# Mutating a minibinder against an NYN domain-containing protein

The starting design is a 78-residue, three-helix minibinder that sits against an NYN domain-containing protein from *Sulfuricurvum* sp. All structures and outcomes here are computed predictions about the interface, not measurements.

Target: MPKKIDIEFGMSTSDELQDNHETGILYTEEDWAHVEYDLDISPAKSSKYKTIAPKRKGRNAKPYLVLWDIENINFPHDRIVIETLLKKIGVRYSMKYISYHIRMDRVIPWWLQQYGDNIEWRKIQLRRLGWVLEEKKDADKQLKKLYYQFVDRISGVVIISADSDFMEIAEDATKRGLNTSVLFDLKIPKWTEQIHGLNTQQLREKEES

Starting design: QKIRAAGLSEEQIKRIFEQAADAWFQAMDEQDDAELLLKIDKALNDVGQLYFAHKDKGFTPSQKIEFMRLIHEFIRAL

Computed backbone of the complex, before any changes:
Amino acid sequence: MPKKIDIEFGMSTSDELQDNHETGILYTEEDWAHVEYDLDISPAKSSKYKTIAPKRKGRNAKPYLVLWDIENINFPHDRIVIETLLKKIGVRYSMKYISYHIRMDRVIPWWLQQYGDNIEWRKIQLRRLGWVLEEKKDADKQLKKLYYQFVDRISGVVIISADSDFMEIAEDATKRGLNTSVLFDLKIPKWTEQIHGLNTQQLREKEES
Amino acid sequence: QKIRAAGLSEEQIKRIFEQAADAWFQAMDEQDDAELLLKIDKALNDVGQLYFAHKDKGFTPSQKIEFMRLIHEFIRAL
């Protein structure tokens, strides 16, 4: 690794088994059954999931508003790709919102099907990254409501959706001189080409077969 | 005292997973290499898939062994 992450578990070692990458040895379940762990189980060192507010820079700067239409834009590891792209385009200080149908557990995006019963974990990850999750009957309407609620207090807006329902707020934001971006998956939405000064960013490259 | 995976309690498994989740978050906050972050995320999602499938039902000894193997792979990805 070019840079190590300084993170330590309360586990000490499994000296009898080595990284398959280093040795080329394939370990069986029986091999793993015999590994011994020296765990630090001190109650004073116990850690729990916590909601961590995003770091902020510049107390007087207006934040971006980031609106993620997750029913429209979702794919494996989407949160990683989105967070990386937000950094790349200079969005360092933001209010981040996801709106989705109130029955998201019954409307299963294909990325949720790949995770099976991991909807709880996905929500934990998103909240820890600073996303506010809102369950609504009309998710698109809620995201547009949030835009108009914050429009006078933001420096820019990022719309993560290909849905033409968002053309109205993208036009309004651009006309107001806000830094306005639309992030889409594989195919640029035609409606974005009608808006002068709108930034567009593709989230994933199309893969061959 | 040393312990084998099959002897882990449900509370110990929960604590180990919570520490892995904290490490994942720290990696997301500190690392800018997208390819590395995707590898780290995949490794922890494999742990999470097993953990959330069984945390309310309890883990068999074989599932505890597999849980710790996946934790090892996650630590290696860091």

The binder's opening loop runs alongside target Glu36 to Leu39. Its first two helices lie against the target helices carrying Ile80 and Trp121, while its third reaches target Trp32 and Phe9. Each mutant is compared with the baseline, the best design so far.

## 1. I3V and R4K

Is this mutant a gain, a loss or neutral for predicted binding?

Neutral, so the starting design remains the baseline. In the binder's opening loop, Val3 keeps the backbone hydrogen bond with target Tyr37 but stops packing against it. Binder Lys4 touches target His34 and Glu36 without arginine's hydrogen bond and salt bridge.

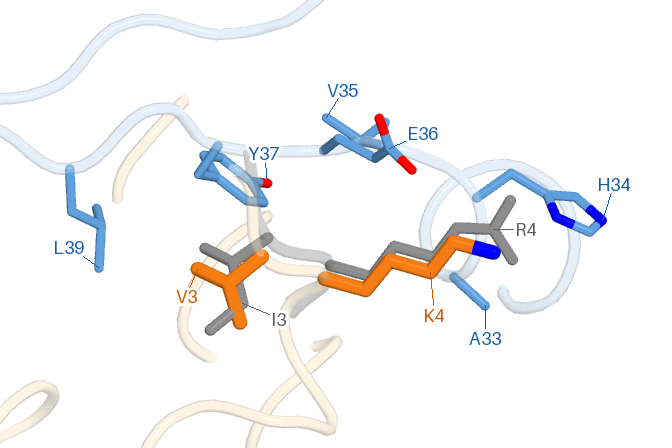
I3V and R4K near target His34, Glu36, Tyr37 and Leu39, with old side chains gray, new ones orange and target residues blue. Here and below, any dashes link polar atoms that lie close in one sampled model; the text counts only contacts that most of the models share.

## 2. L38I

Does L38I help or harm modelled binding?

It helps, and this mutant becomes the baseline. In the binder's second helix, either side chain rests on target His77 and Ile80. Nearby, binder Ala34, Leu37 and Asp41 gain packing against target Thr84, Ile80 and His77 respectively, though some hydrogen bonds are lost elsewhere. Isoleucine branches closer to the backbone, which may seat the helix more snugly.

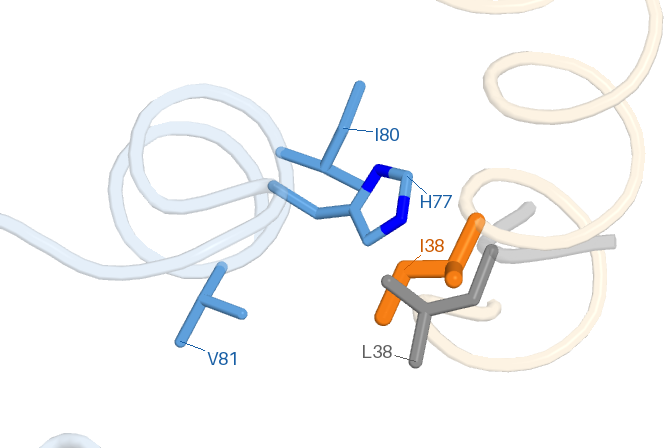
L38I beside target His77, Ile80 and Val81.

## 3. M28Y

In what direction, if any, does M28Y move predicted binding?

Downward, so methionine stays. Met28, in the binder's first helix, nestles among target Ile80, Glu83 and Leu129. Tyrosine adds a hydrogen bond to Glu83 but loses the Ile80 contact and the backbone hydrogen bond to target Lys87. A flexible chain probably fits here better than a rigid ring.

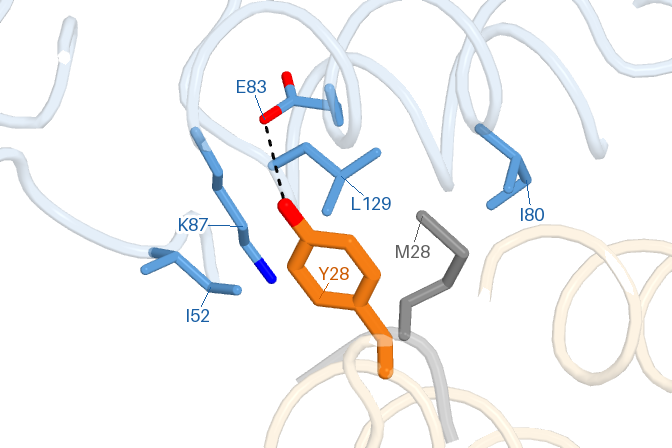
M28Y among target Ile80, Glu83, Lys87 and Leu129.

## 4. A34Y and Q49M

Where does the prediction place this mutant: stronger binder, weaker binder or no change?

A far weaker binder, and both mutations are dropped. In the binder's second helix, Tyr34 meets target Val81 where alanine met Thr84, and Met49 lies against target Gly116, which glutamine only grazed. The whole binder shifts. Tyrosine's bulk may disturb a close fit, but the mutations' effects cannot be separated.

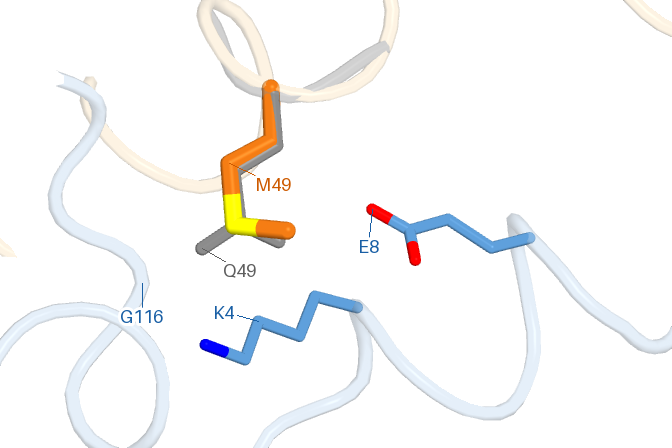
Q49M near target Lys4, Glu8 and Gly116, with the old binder laid onto the new pose.

## 5. R4K

Is R4K alone expected to give stronger binding than the baseline?

No, predicted binding is about the same, and arginine stays. Lysine in this binder loop still touches target His34 and Glu36 but loses the salt bridge to Glu36, suggesting that the bridge contributes little.

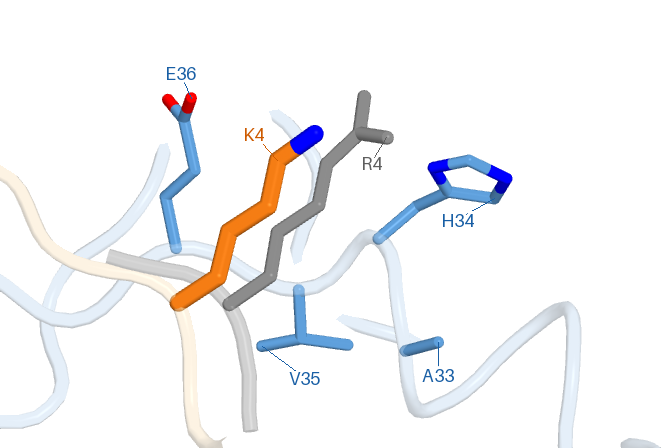
R4K beside target His34 and Glu36.

## 6. R15M

Does R15M count as a gain, a loss or neutral for computed binding?

Neutral, and the baseline stands. Arg15, in the binder's first helix, hydrogen-bonds to the backbone of target Ile41. Methionine instead leans on target Ile41 and Ser46, apparently an even trade of polar contact for packing.

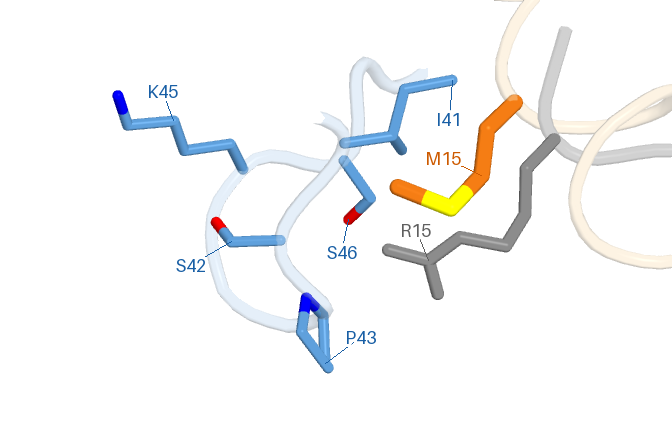
R15M near target Ile41, Ser42 and Ser46.

## 7. L37Y

Put plainly, is L37Y predicted to help or harm binding?

It harms it greatly, and leucine stays. In the binder's second helix, both residues touch target Ile80, and binder Phe25 even gains contact with target Leu129. These contacts do not explain the drop, though the larger, more polar ring may fit poorly between the helices.

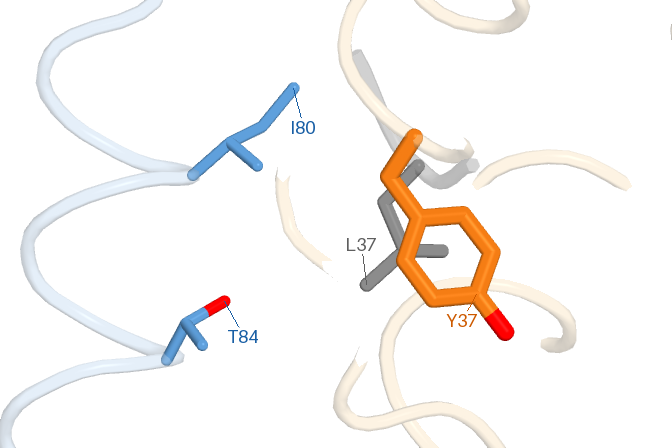
L37Y beside target Ile80 and Thr84.

## 8. I38L and I75L

Which way, if at all, does this pair move modelled binding?

Downward, so neither is kept. With leucine back at binder position 38, the neighboring packing gained in mutant 2 disappears. In the binder's third helix, Leu75 exchanges target Phe9 for Ile7 and Met11. Mutant 2 makes the reversal a likely cause, while the share of I75L is unknown.

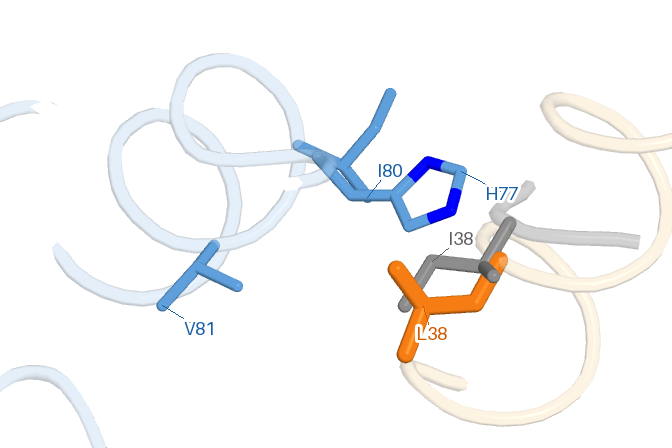
I38L beside target His77, Ile80 and Val81.

## 9. Q1M and F25E

Stronger binder, weaker binder or no change: which is predicted here?

A stronger binder, and both mutations enter the baseline. Phe25, in the binder's first helix, lies against target Gln125 and Arg128. Glutamate keeps the Arg128 contact and adds a salt bridge to it, while binder Trp24 also gains packing there. Binder residue 1 only skims target Tyr37 to Leu39 in either form. Charge pairing is the plausible explanation, but neither mutation is tested alone.

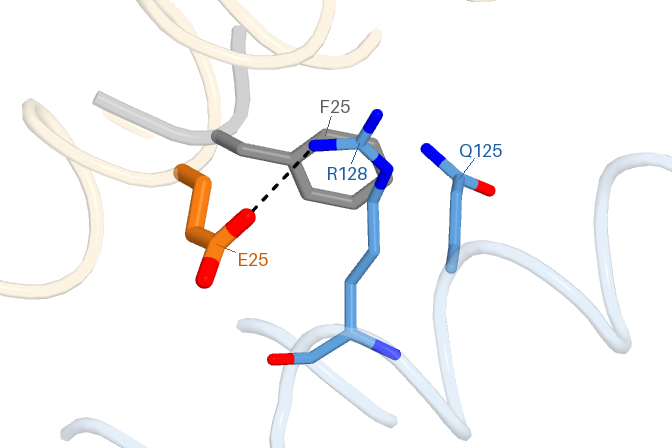
F25E beside target Gln125 and Arg128.

## 10. E30K

Does E30K bring stronger computed binding than the baseline?

No, it roughly matches the baseline and is not kept. Either charge at this position in the binder's first helix only brushes target Lys87. The binder shifts and its Asn45 loses a hydrogen bond to target Arg79, at no clear cost.

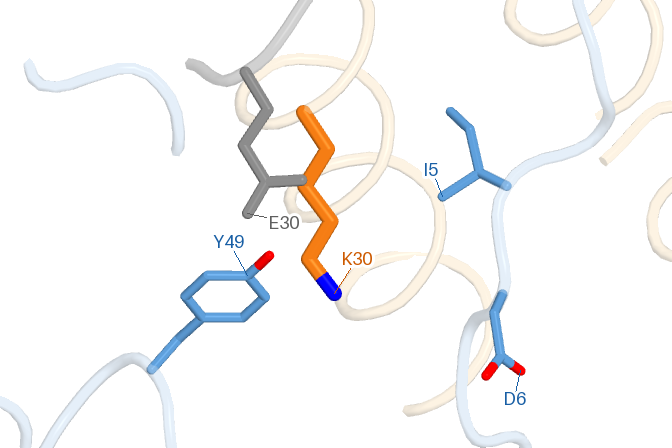
E30K near target Ile5, Asp6 and Tyr49.

## 11. R4K

On the present baseline, is R4K a predicted gain, a loss or neutral?

Neutral again, and arginine remains. The binder's loop trades its salt bridge with target Glu36 for packing against His34 and Glu36. Either positive side chain seems acceptable.

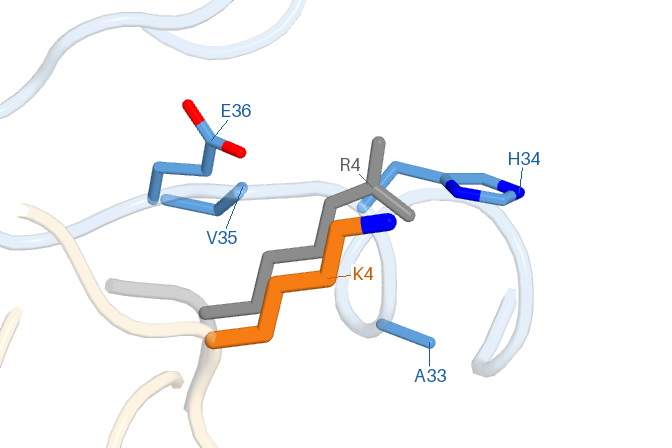
R4K alongside target Ala33 to Glu36.

## 12. Q19H and R69D

Do these mutations help or harm expected binding?

Neither, really, and both are set aside. Residue 19, in the binder's first helix, hardly reaches the target in either form. In its third helix, Arg69 rests on target Trp32, whereas the shorter aspartate finds no lasting partner. The binder repositions, losing hydrogen bonds with target Tyr37 and Glu29, and new packing on target Trp32, Val35 and Asp38 may compensate.

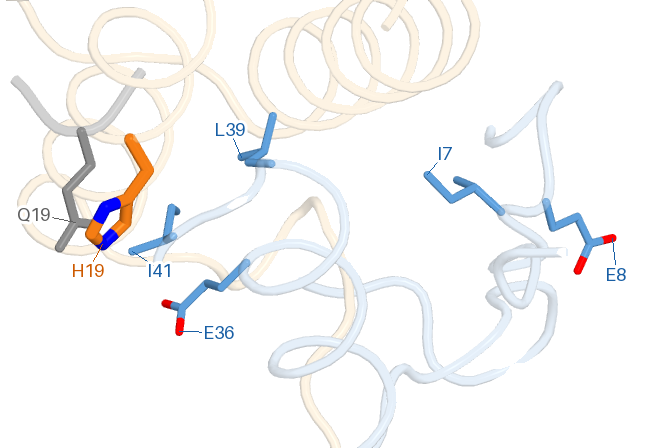
Q19H near target Ile7, Leu39 and Ile41.

## 13. I3F

In what direction does I3F take predicted binding, if any?

It stays put, as does the baseline. Binder Phe3 keeps the backbone hydrogen bond with target Tyr37 and adds packing against it. That bond needs no particular side chain, which may explain why this loop accepts valine, isoleucine and phenylalanine.

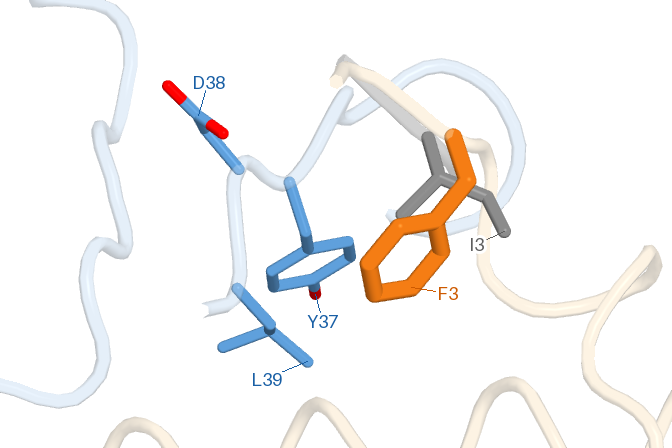
I3F beside target Tyr37, Asp38 and Leu39.

## 14. L78V

Is L78V modelled as a stronger binder, a weaker binder or no change?

No change, so leucine remains. The binder's last residue goes from having no consistent contact to touching target Ile5. Contacts between chain ends, which are often mobile, may be worth little.

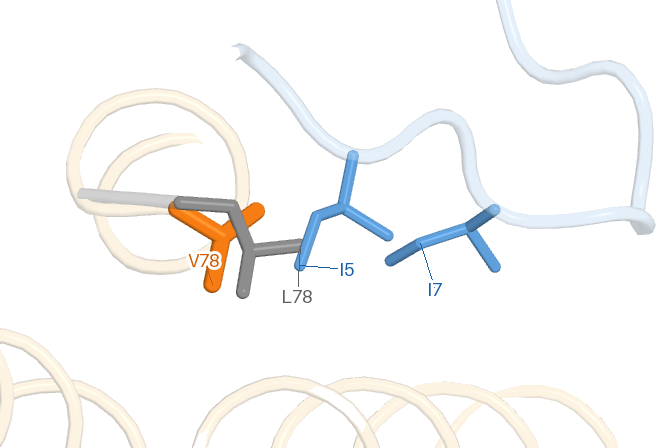
L78V near target Ile5 and Ile7.

## 15. D29N

Is D29N predicted to bind more strongly than the baseline?

No, about equally, and aspartate stays. In the binder's first helix, the backbone of Asp29 hydrogen-bonds to target Lys87, which asparagine only grazes. Neither that bond nor the negative charge appears essential.

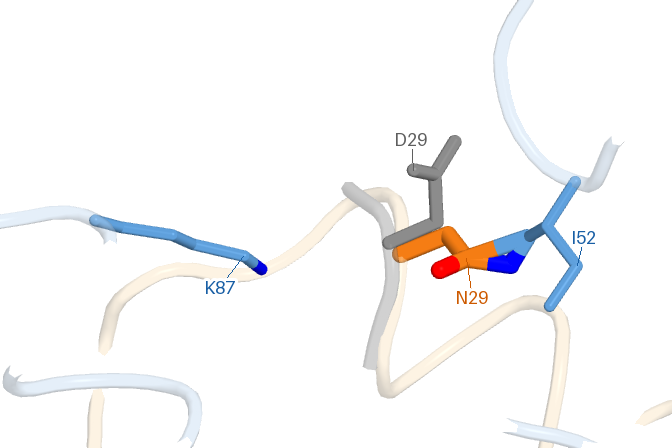
D29N near target Ile52 and Lys87.

## 16. H72G

For computed binding, is H72G a gain, a loss or neutral?

Neutral, and the baseline holds. Glycine removes the ring that the binder's third helix lays on target Trp32. The binder shifts, losing a hydrogen bond to target Glu29 and the contact of its Ile75 with target Phe9. The contacts do not explain why this costs so little.

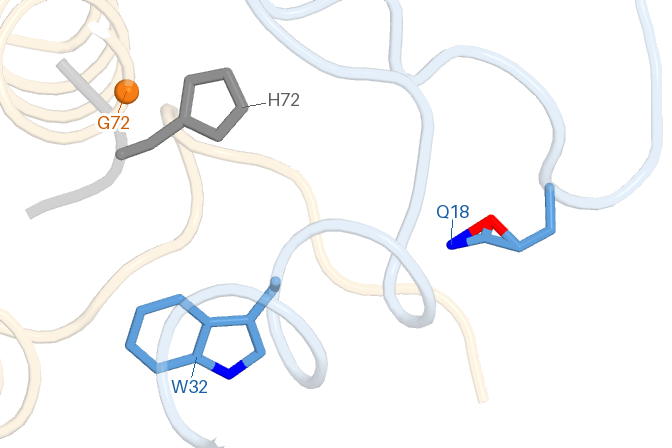
H72G near target Gln18 and Trp32.

## Which design comes out best?

Mutant 9 does, carrying Q1M, F25E and L38I. Its predicted binding is far better than the starting design's, and its interface is modelled with confidence.

Final design: MKIRAAGLSEEQIKRIFEQAADAWEQAMDEQDDAELLIKIDKALNDVGQLYFAHKDKGFTPSQKIEFMRLIHEFIRAL

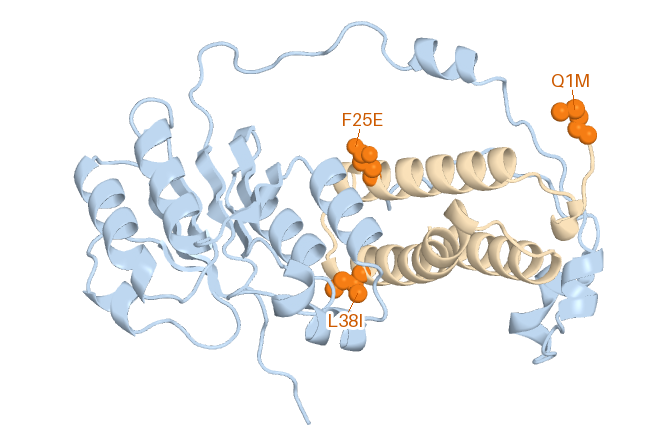
The final complex, with the target pale blue, the binder pale orange and the Q1M, F25E and L38I side chains as orange spheres.

## What does this target want from a binder?

The predictions favor closely fitting aliphatic side chains around target His77, Ile80 and Thr84: flexible methionine at binder position 28, leucine at 37 and isoleucine at 38, with small Ala34 alongside. They argue against tyrosine at 28 or 37, and against combining A34Y with Q49M.

Around target Trp121 and Arg128, the favored design combines aromatic packing from binder Phe17, Trp24 and Phe52 with acidic Asp22 and Glu25, the latter tested only together with Q1M. Binder Asp41 and Asn45 supply polar partners for target Arg79 and Gln125, though their importance is untested.

The mutations tried in the binder's opening loop, at its tail and facing target Trp32 mostly leave predicted binding unchanged. The predictions therefore favor attention to shape near target Ile80 and, more tentatively, negative charge near target Arg128.